Student: The target is an ASCH domain-containing protein from Alphaproteobacteria: MTDPVSSPPSGWESFDRFSFGDSPALADELLGLVIRGIKTGTCWAACDGQQTHIGKLSVVCDGRDQPRVITRTVALEKRRYCDVDEVFAAKEGEGDRSLAYWRGEHERYFRRLNQFSETMELWCEEFAVVFVFPHTH
The starting binder is a nanobody: EVQLVESGGGLVQPGGSLRLSCVGSGRLRSLYVMGWYRQAPGQEPEFLARITGDGITNYADSVKGRFTISRDLAKSTVYLQMDYLKPEDTAVYYCNAYAGRSGGDAWGQGTQVTVSS

A model of the two together, with the target as the first chain:
């Protein structure tokens, strides 16, 4: 039992849901990082729109689309790609958590989407886990 | 996993029109943004258009006014209407989808468009 709260927030069945990553295996891996508190941040190109707001509750699912945690957005800022620092890169929790790893992976990703520039704006979200569903394996 | 399948490509004369379709299946809630790209031999892929789940569209300057992106959320399908086609539009056209906030992206296998007299 990892959550002292005895039930999830009221109305959780209607919250927006997503899984991190683009495959079932990666979704499970990134979810594990969220549960362990290693991953507390995510970002995306600001031109794709604001996809959360401070205070928003979201359901994060595993690789089988089963709800596993509920998060709250606790910070949301625009930053340019070139202005992302090692503190935020570590919050994304990926790889060795270094800024160098973050820059390499995100440059490749944004170039694949033809969005990349050093000055591109990103929405940078930080989130907290507020509930963990009790039947996680 | 998201699977994307393009269709609607073919041979068309200069000045003609084509409508491309891309049907998604699988973990569809990760398809918040869908878009179209093209690649001619020996060139880097070129972004053409994208549309968000709430209908916000963006177009590359090279196709603005000639191409129109739209989507049918019930059918998990994105369309690219291409008008006033030119020989320079000849390429393999790819559909993609990604969620932004969750990361990751999916790509189709492509459909050939050839504009030739």
Where do they meet?

Tutor: Every structure and binding outcome here is computed, and none is measured. Numbering is sequential along each chain, with no antibody scheme. In the binder's CDR3 loop, R101 lies against target F18, W44, Q51 and T52 and forms a salt bridge with target E125. Binder Y98 hydrogen-bonds to target D48 and Q115, while binder D105 pairs with target R112. In CDR1, R27 pairs with target D65.

Student: Tell me what R50L+R101K+S102D does to affinity for the target.

Tutor: Lowers it sharply, by prediction. Binder R101 has an extensive set of contacts, and binder R50 bonds to the backbone of target L113. The variant has no reliable pose, so its contacts are unknown, but keeping a positive charge at 101 is not enough in this combination.

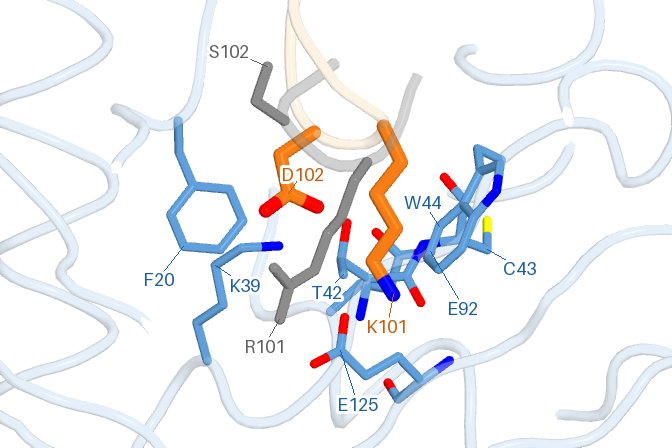
R101K+S102D laid onto the earlier pose near target W44 and E125, with old side chains gray, new ones orange and target residues blue. Only one of the repeated predictions is pictured each time, with dashes for its possible hydrogen bonds; the discussion ignores those that don't recur across predictions.

Student: Is R27L+Y32H+R101Y expected to increase affinity?

Tutor: No; a large decrease is expected. The swaps remove the arginines that pair with target D65 and E125. Neither leucine nor tyrosine supplies that charge, a plausible cause, though no dependable pose emerges.

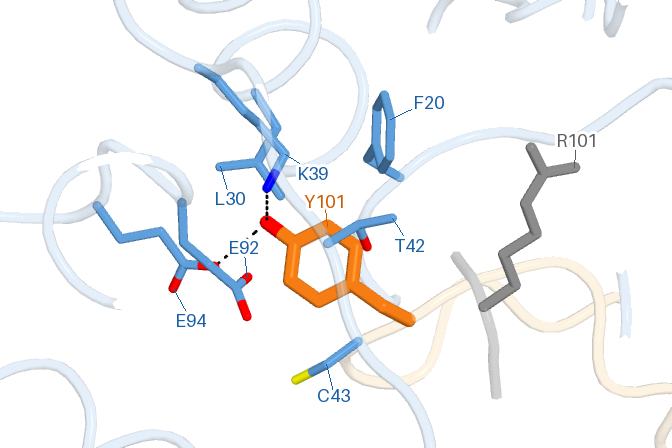
R101Y near target F20, K39, E92 and E94.

Student: Does R101S+S102V+D105N tend to improve or spoil binding?

Tutor: It tends to spoil predicted binding badly. The binder cannot be placed with confidence. Its salt bridges to target E125 and R112 both need charges that this trial takes away.

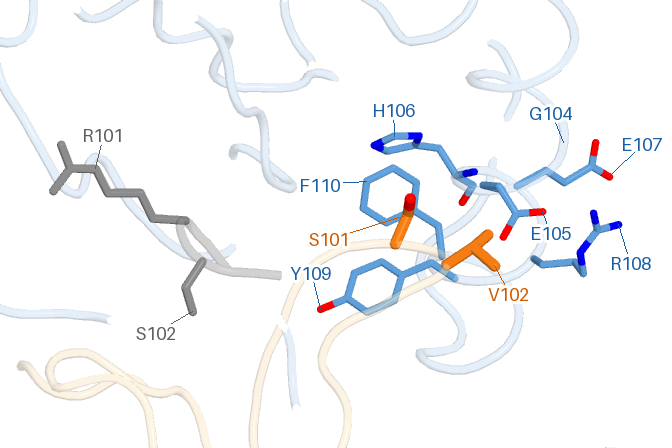
R101S+S102V laid onto the earlier pose, with target H106, Y109 and F110.

Student: Tell me what R27Y+Y98R+G104M does to affinity.

Tutor: Lowers it in the model. Binder Y27 still touches target D65, but without a salt bridge. Binder R98 pairs with target D48 and loses the bond to Q115, while the backbone of binder M104 switches from target Y109 to G21. The new contacts apparently fail to repay the old.

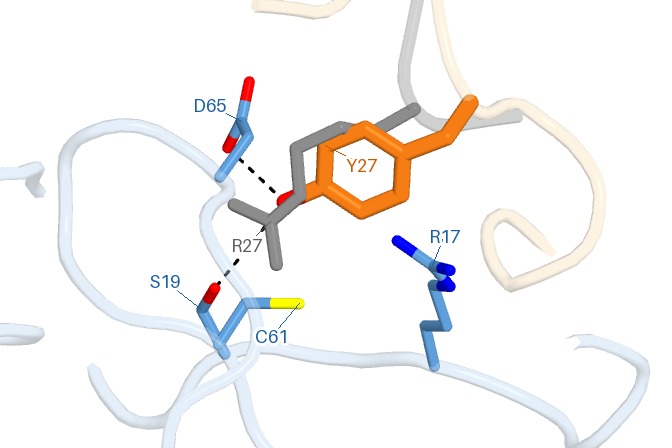
R27Y near target R17, S19 and D65, with the old binder laid onto the new pose.

Student: Is R50K+A99Q+G103A expected to increase affinity?

Tutor: No; little change is expected. Binder K50 leaves target L113 and Q115 to pair with D48. Binder Q99 bonds to the backbone of target R17, and binder A103 rests against target G21, D22 and Y109. The pose shifts and binder R27 loses its salt bridge, so gains and losses may cancel.

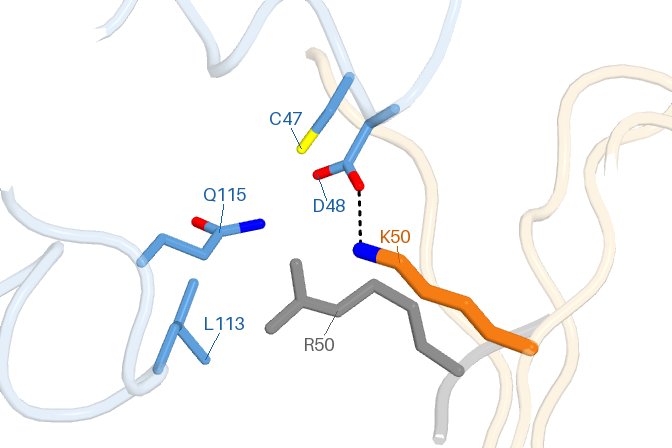
R50K among target D48, L113 and Q115.

Student: Does R29W+R101Y+G104S improve or spoil binding?

Tutor: It is predicted to spoil it severely. There is no trustworthy pose to inspect. Binder R29 originally touches target R17, but I suspect the loss of binder R101, which this trial shares with the earlier steep drops.

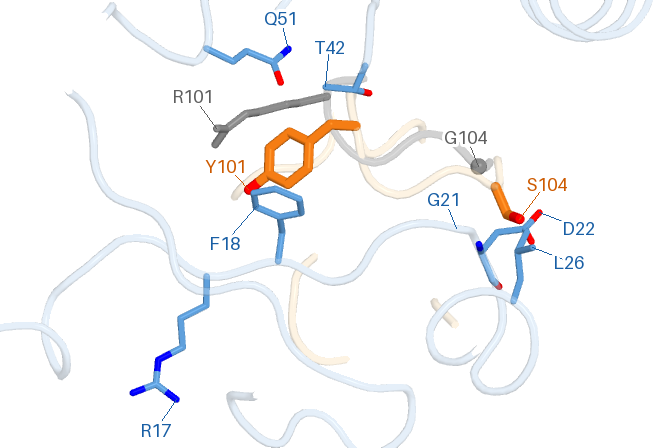
R101Y+G104S laid onto the earlier pose, with target F18, G21 and Q51.

Student: Tell me what Y98F+S102L+D105N does to affinity.

Tutor: Lowers predicted affinity greatly, even with binder R101 intact. Phenylalanine lacks the hydroxyl for bonding to target D48 and Q115, and asparagine lacks the charge for target R112. With the pose uncertain, these effects cannot be separated from the bulk added at binder 102.

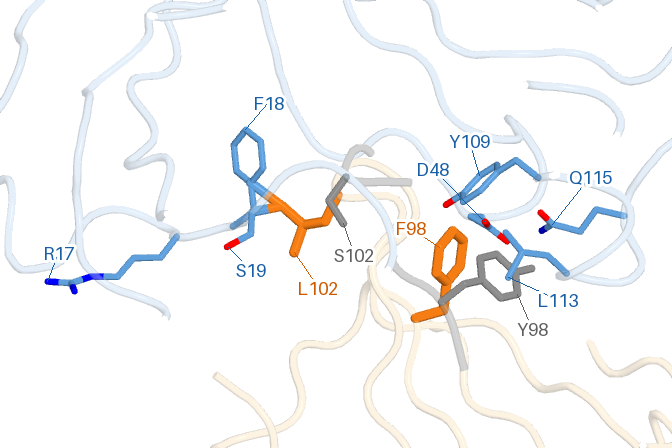
Y98F+S102L with target F18, D48, L113 and Q115.

Student: Is Y32F+Y98H+S102G expected to increase affinity?

Tutor: Yes, an increase is expected, and this replaces the starting design as the current lead. Binder F32 lets go of target Q51, and binder H98 keeps target D48 and L113 but loses Q115. Binder G102 retains the backbone bond to target G21. The contacts don't explain the gain, though glycine may let the loop bend more easily.

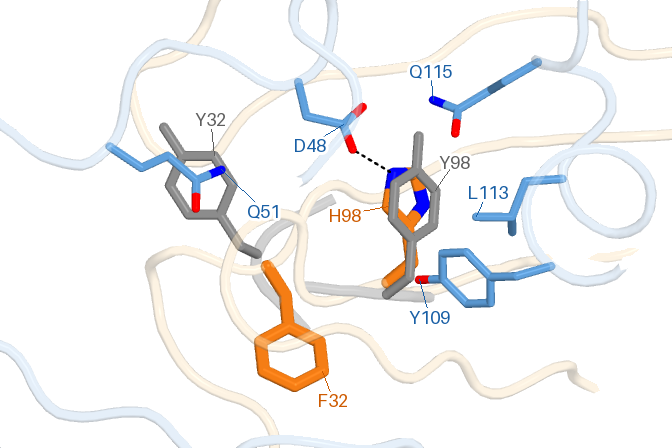
Y32F+Y98H near target D48, Q51, L113 and Q115.

Student: Does T52H+G103Q+G104K improve or spoil binding?

Tutor: It seems to do neither in the prediction, so the current lead stays. Binder Q103 gains bonds to target C43, H106 and Y109, and binder K104 trades a bond to target Y109 for a salt bridge with D65. Meanwhile, binder positions 52 and 98 lose packing against target D48. Added bonds need not bring a net gain.

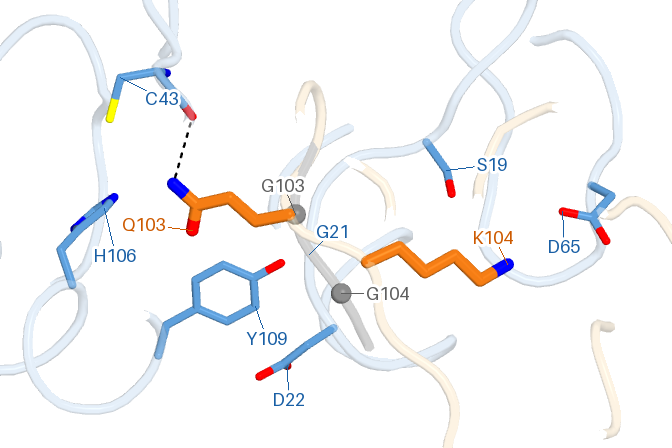
G103Q+G104K with target C43, D65, H106 and Y109.

Student: Tell me what H98K+G102L+G104E does to affinity.

Tutor: Lowers it steeply in the model, leaving no credible pose. The histidine bonded to target D48 goes, along with glycines whose backbones bond to target G21 and Y109. Larger side chains may hinder the loop's fit.

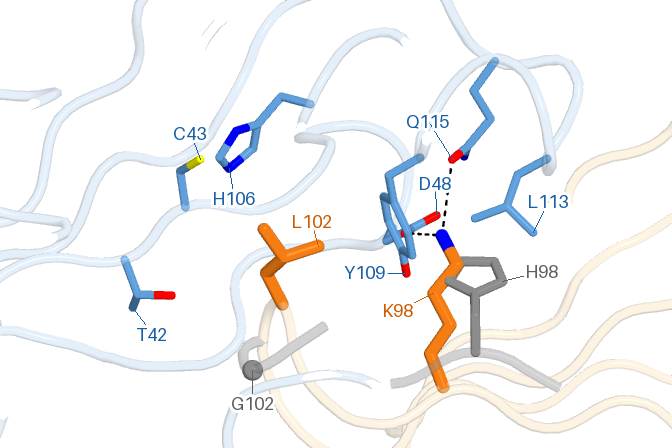
H98K+G102L with target C43, D48, Y109 and L113.

Student: Is R50H+G102T+D105N expected to increase affinity?

Tutor: No; a decrease is expected. Binder H50 moves from target Q115 to C47. Binder T102 keeps its backbone bond and adds contact with target F18 and F20. Binder N105, however, only grazes target R112, and that lost salt bridge may outweigh the additions.

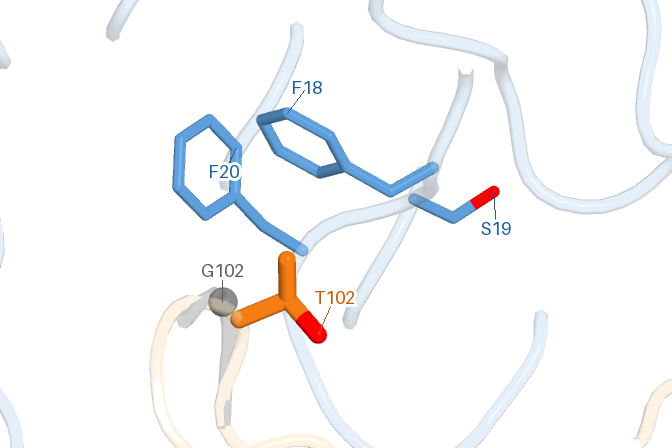
G102T beside target F18, S19 and F20.

Student: Does H98Y+G100P+G104Y improve or spoil binding?

Tutor: It improves predicted binding, and all three swaps join the current lead. Restored binder Y98 regains its bond to target Q115. Binder P100 nestles against target D48 and Q51, which glycine hardly reaches, and binder Y104 moves its backbone bond from target Y109 to G21. Proline may also steady the loop, but no swap can take the credit alone.

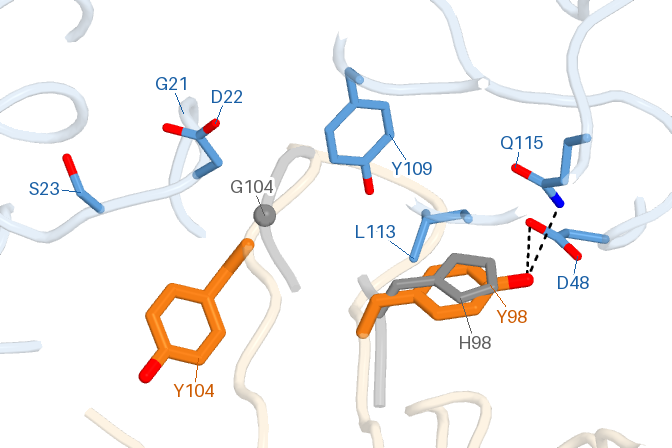
H98Y+G104Y with target G21, D48, Y109 and Q115.

Student: Tell me what R27I+P100Y+G103S does to affinity.

Tutor: Lowers computed affinity by a wide margin. Binder positions 27 and 29 both lose salt bridges to target D65. Binder Y100 keeps target Q51 but loses D48, and binder S103 touches target Y109 without the backbone bond that glycine makes in the current lead. Both loops appear to suffer.

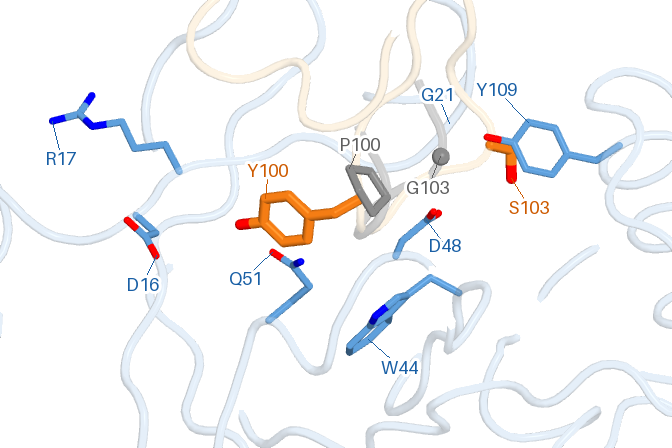
P100Y+G103S near target D48, Q51 and Y109.

Student: Is R27N+R101G+Y104K expected to increase affinity?

Tutor: No; a large decrease is expected. Binder G101 makes only a backbone bond to target T42, giving up arginine's packing and its links to target S58 and E125. Binder N27 loses target D65, and the backbone bonds from binder 102 to 104 disappear. The arginine may help seat that whole stretch.

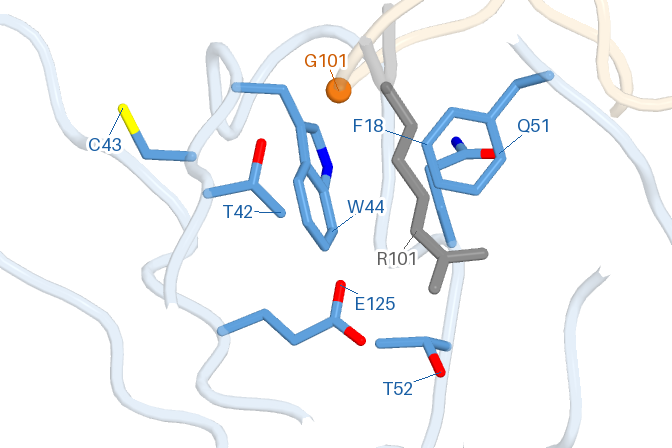
R101G among target F18, T42, W44 and E125.

Student: Does R27Y+Y98D+G103L improve or spoil binding?

Tutor: It spoils modelled binding badly. Binder D98 puts a negative charge beside target D48, probably turning a hydrogen bond into repulsion. Binder Y27 forfeits the salt bridge to target D65. Binder L103 lies against target H106, Y109 and F110, but its backbone bond is gone.

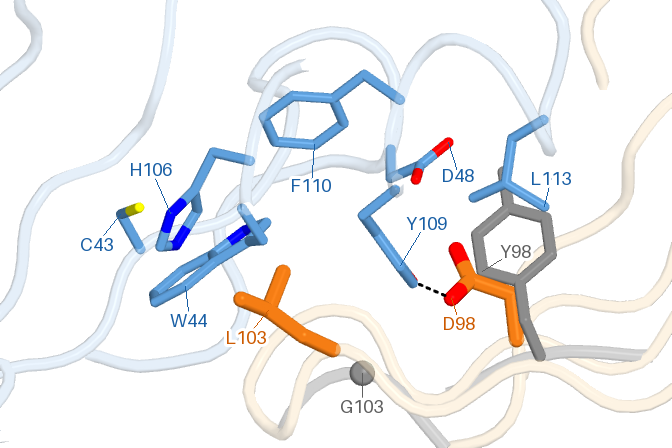
Y98D+G103L with target D48, H106, Y109 and F110.

Student: Tell me what R29M+P100Y+D105G does to affinity.

Tutor: A steep drop is predicted. Binder M29 loses target R17 and D65, and binder G105 loses target R112. Binder Y100 touches target W44 and Q51 but no longer D48, and the pose shifts. In both trials with this tyrosine, binder R101 stops packing against target Q51, suggesting that the ring disturbs its neighbour.

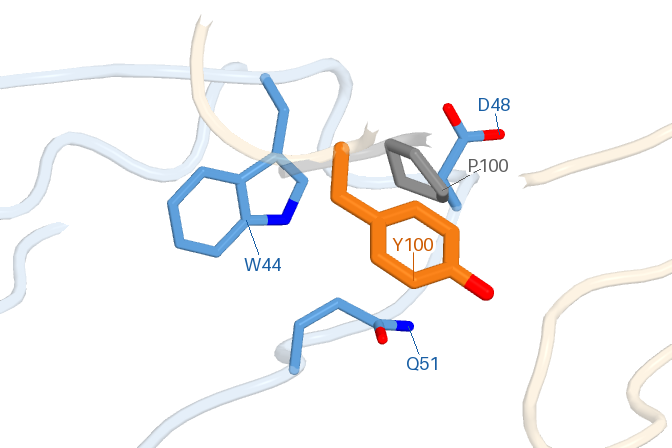
P100Y beside target W44, D48 and Q51.

Student: Is R101S+G102I+G103Y expected to increase affinity?

Tutor: No; much weaker binding is expected. In a shifted pose, binder I102 meets target F18 and F20, and binder Y103 bonds to target K39, E92 and E94. Binder S101 still touches target W44 but loses S58 and E125. The new contacts seem a poor substitute for the arginine's.

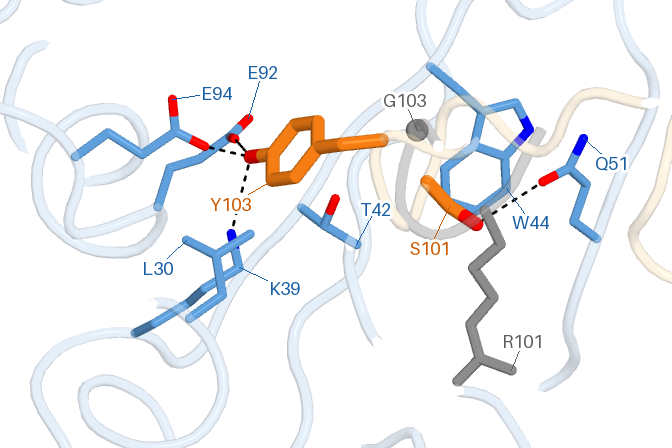
R101S+G103Y with target K39, W44, Q51, E92 and E94.

Student: Does L31N+V33A+A99D improve or spoil binding?

Tutor: It is predicted to improve it, and these swaps enter the current lead. Binder N31 hydrogen-bonds to target Q51, whereas leucine has no lasting contact. Binder A33 and D99 only brush the target, like their predecessors. Binder P100 gains contact with target W44, while binder R29 loses its salt bridge to target D65. The new bond and packing may explain the gain, though neither is isolated.

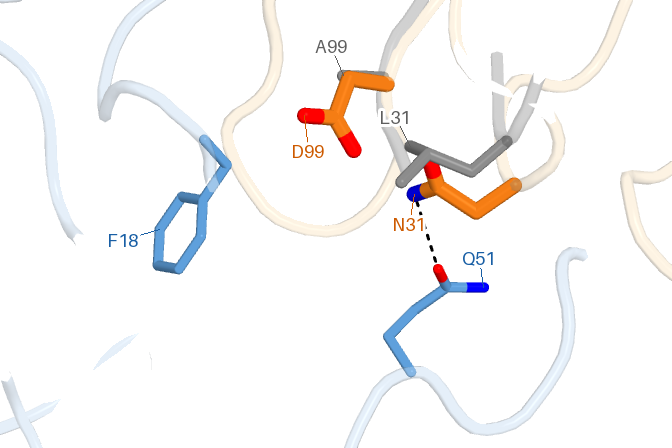
L31N+A99D near target F18 and Q51.

Student: Which design is best overall?

Tutor: That one, with far better predicted binding than the start and a confidently modelled interface. It carries L31N+Y32F+V33A+A99D+G100P+S102G+G104Y: EVQLVESGGGLVQPGGSLRLSCVGSGRLRSNFAMGWYRQAPGQEPEFLARITGDGITNYADSVKGRFTISRDLAKSTVYLQMDYLKPEDTAVYYCNAYDPRGGYDAWGQGTQVTVSS

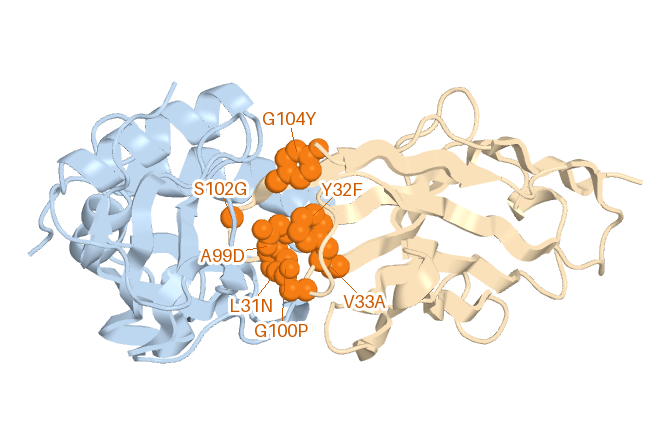
The whole final complex, with the target pale blue, the binder pale orange and side chains that differ from the start as orange spheres.

Student: What does this target want from a binder?

Tutor: The predictions favor arginine at binder 101, long enough to lie along target F18 and W44 while reaching S58 and E125. Every trial replacing it fares far worse. They also favor aspartate at binder 105 for target R112, and arginine at binder 27 for target D65. Binder 98 suits a hydrogen-bonding ring, tyrosine or histidine, against target D48 and L113. Nearby, binder Y37 and R50 hold the backbone of target L113.

Around binder R101, the favored loop has proline at 100 and glycines at 102 and 103, with backbone bonds from 102 to 104 reaching target G21 and Y109. Binder 104 accepts tyrosine, and asparagine at binder 31 adds a bond to target Q51.

The predictions argue against removing the binder's charges at 27, 101 or 105, or giving it an acid at 98, tyrosine at 100, or a bulky or branched residue at 102. Since the swaps always come in groups, each preference remains an inference.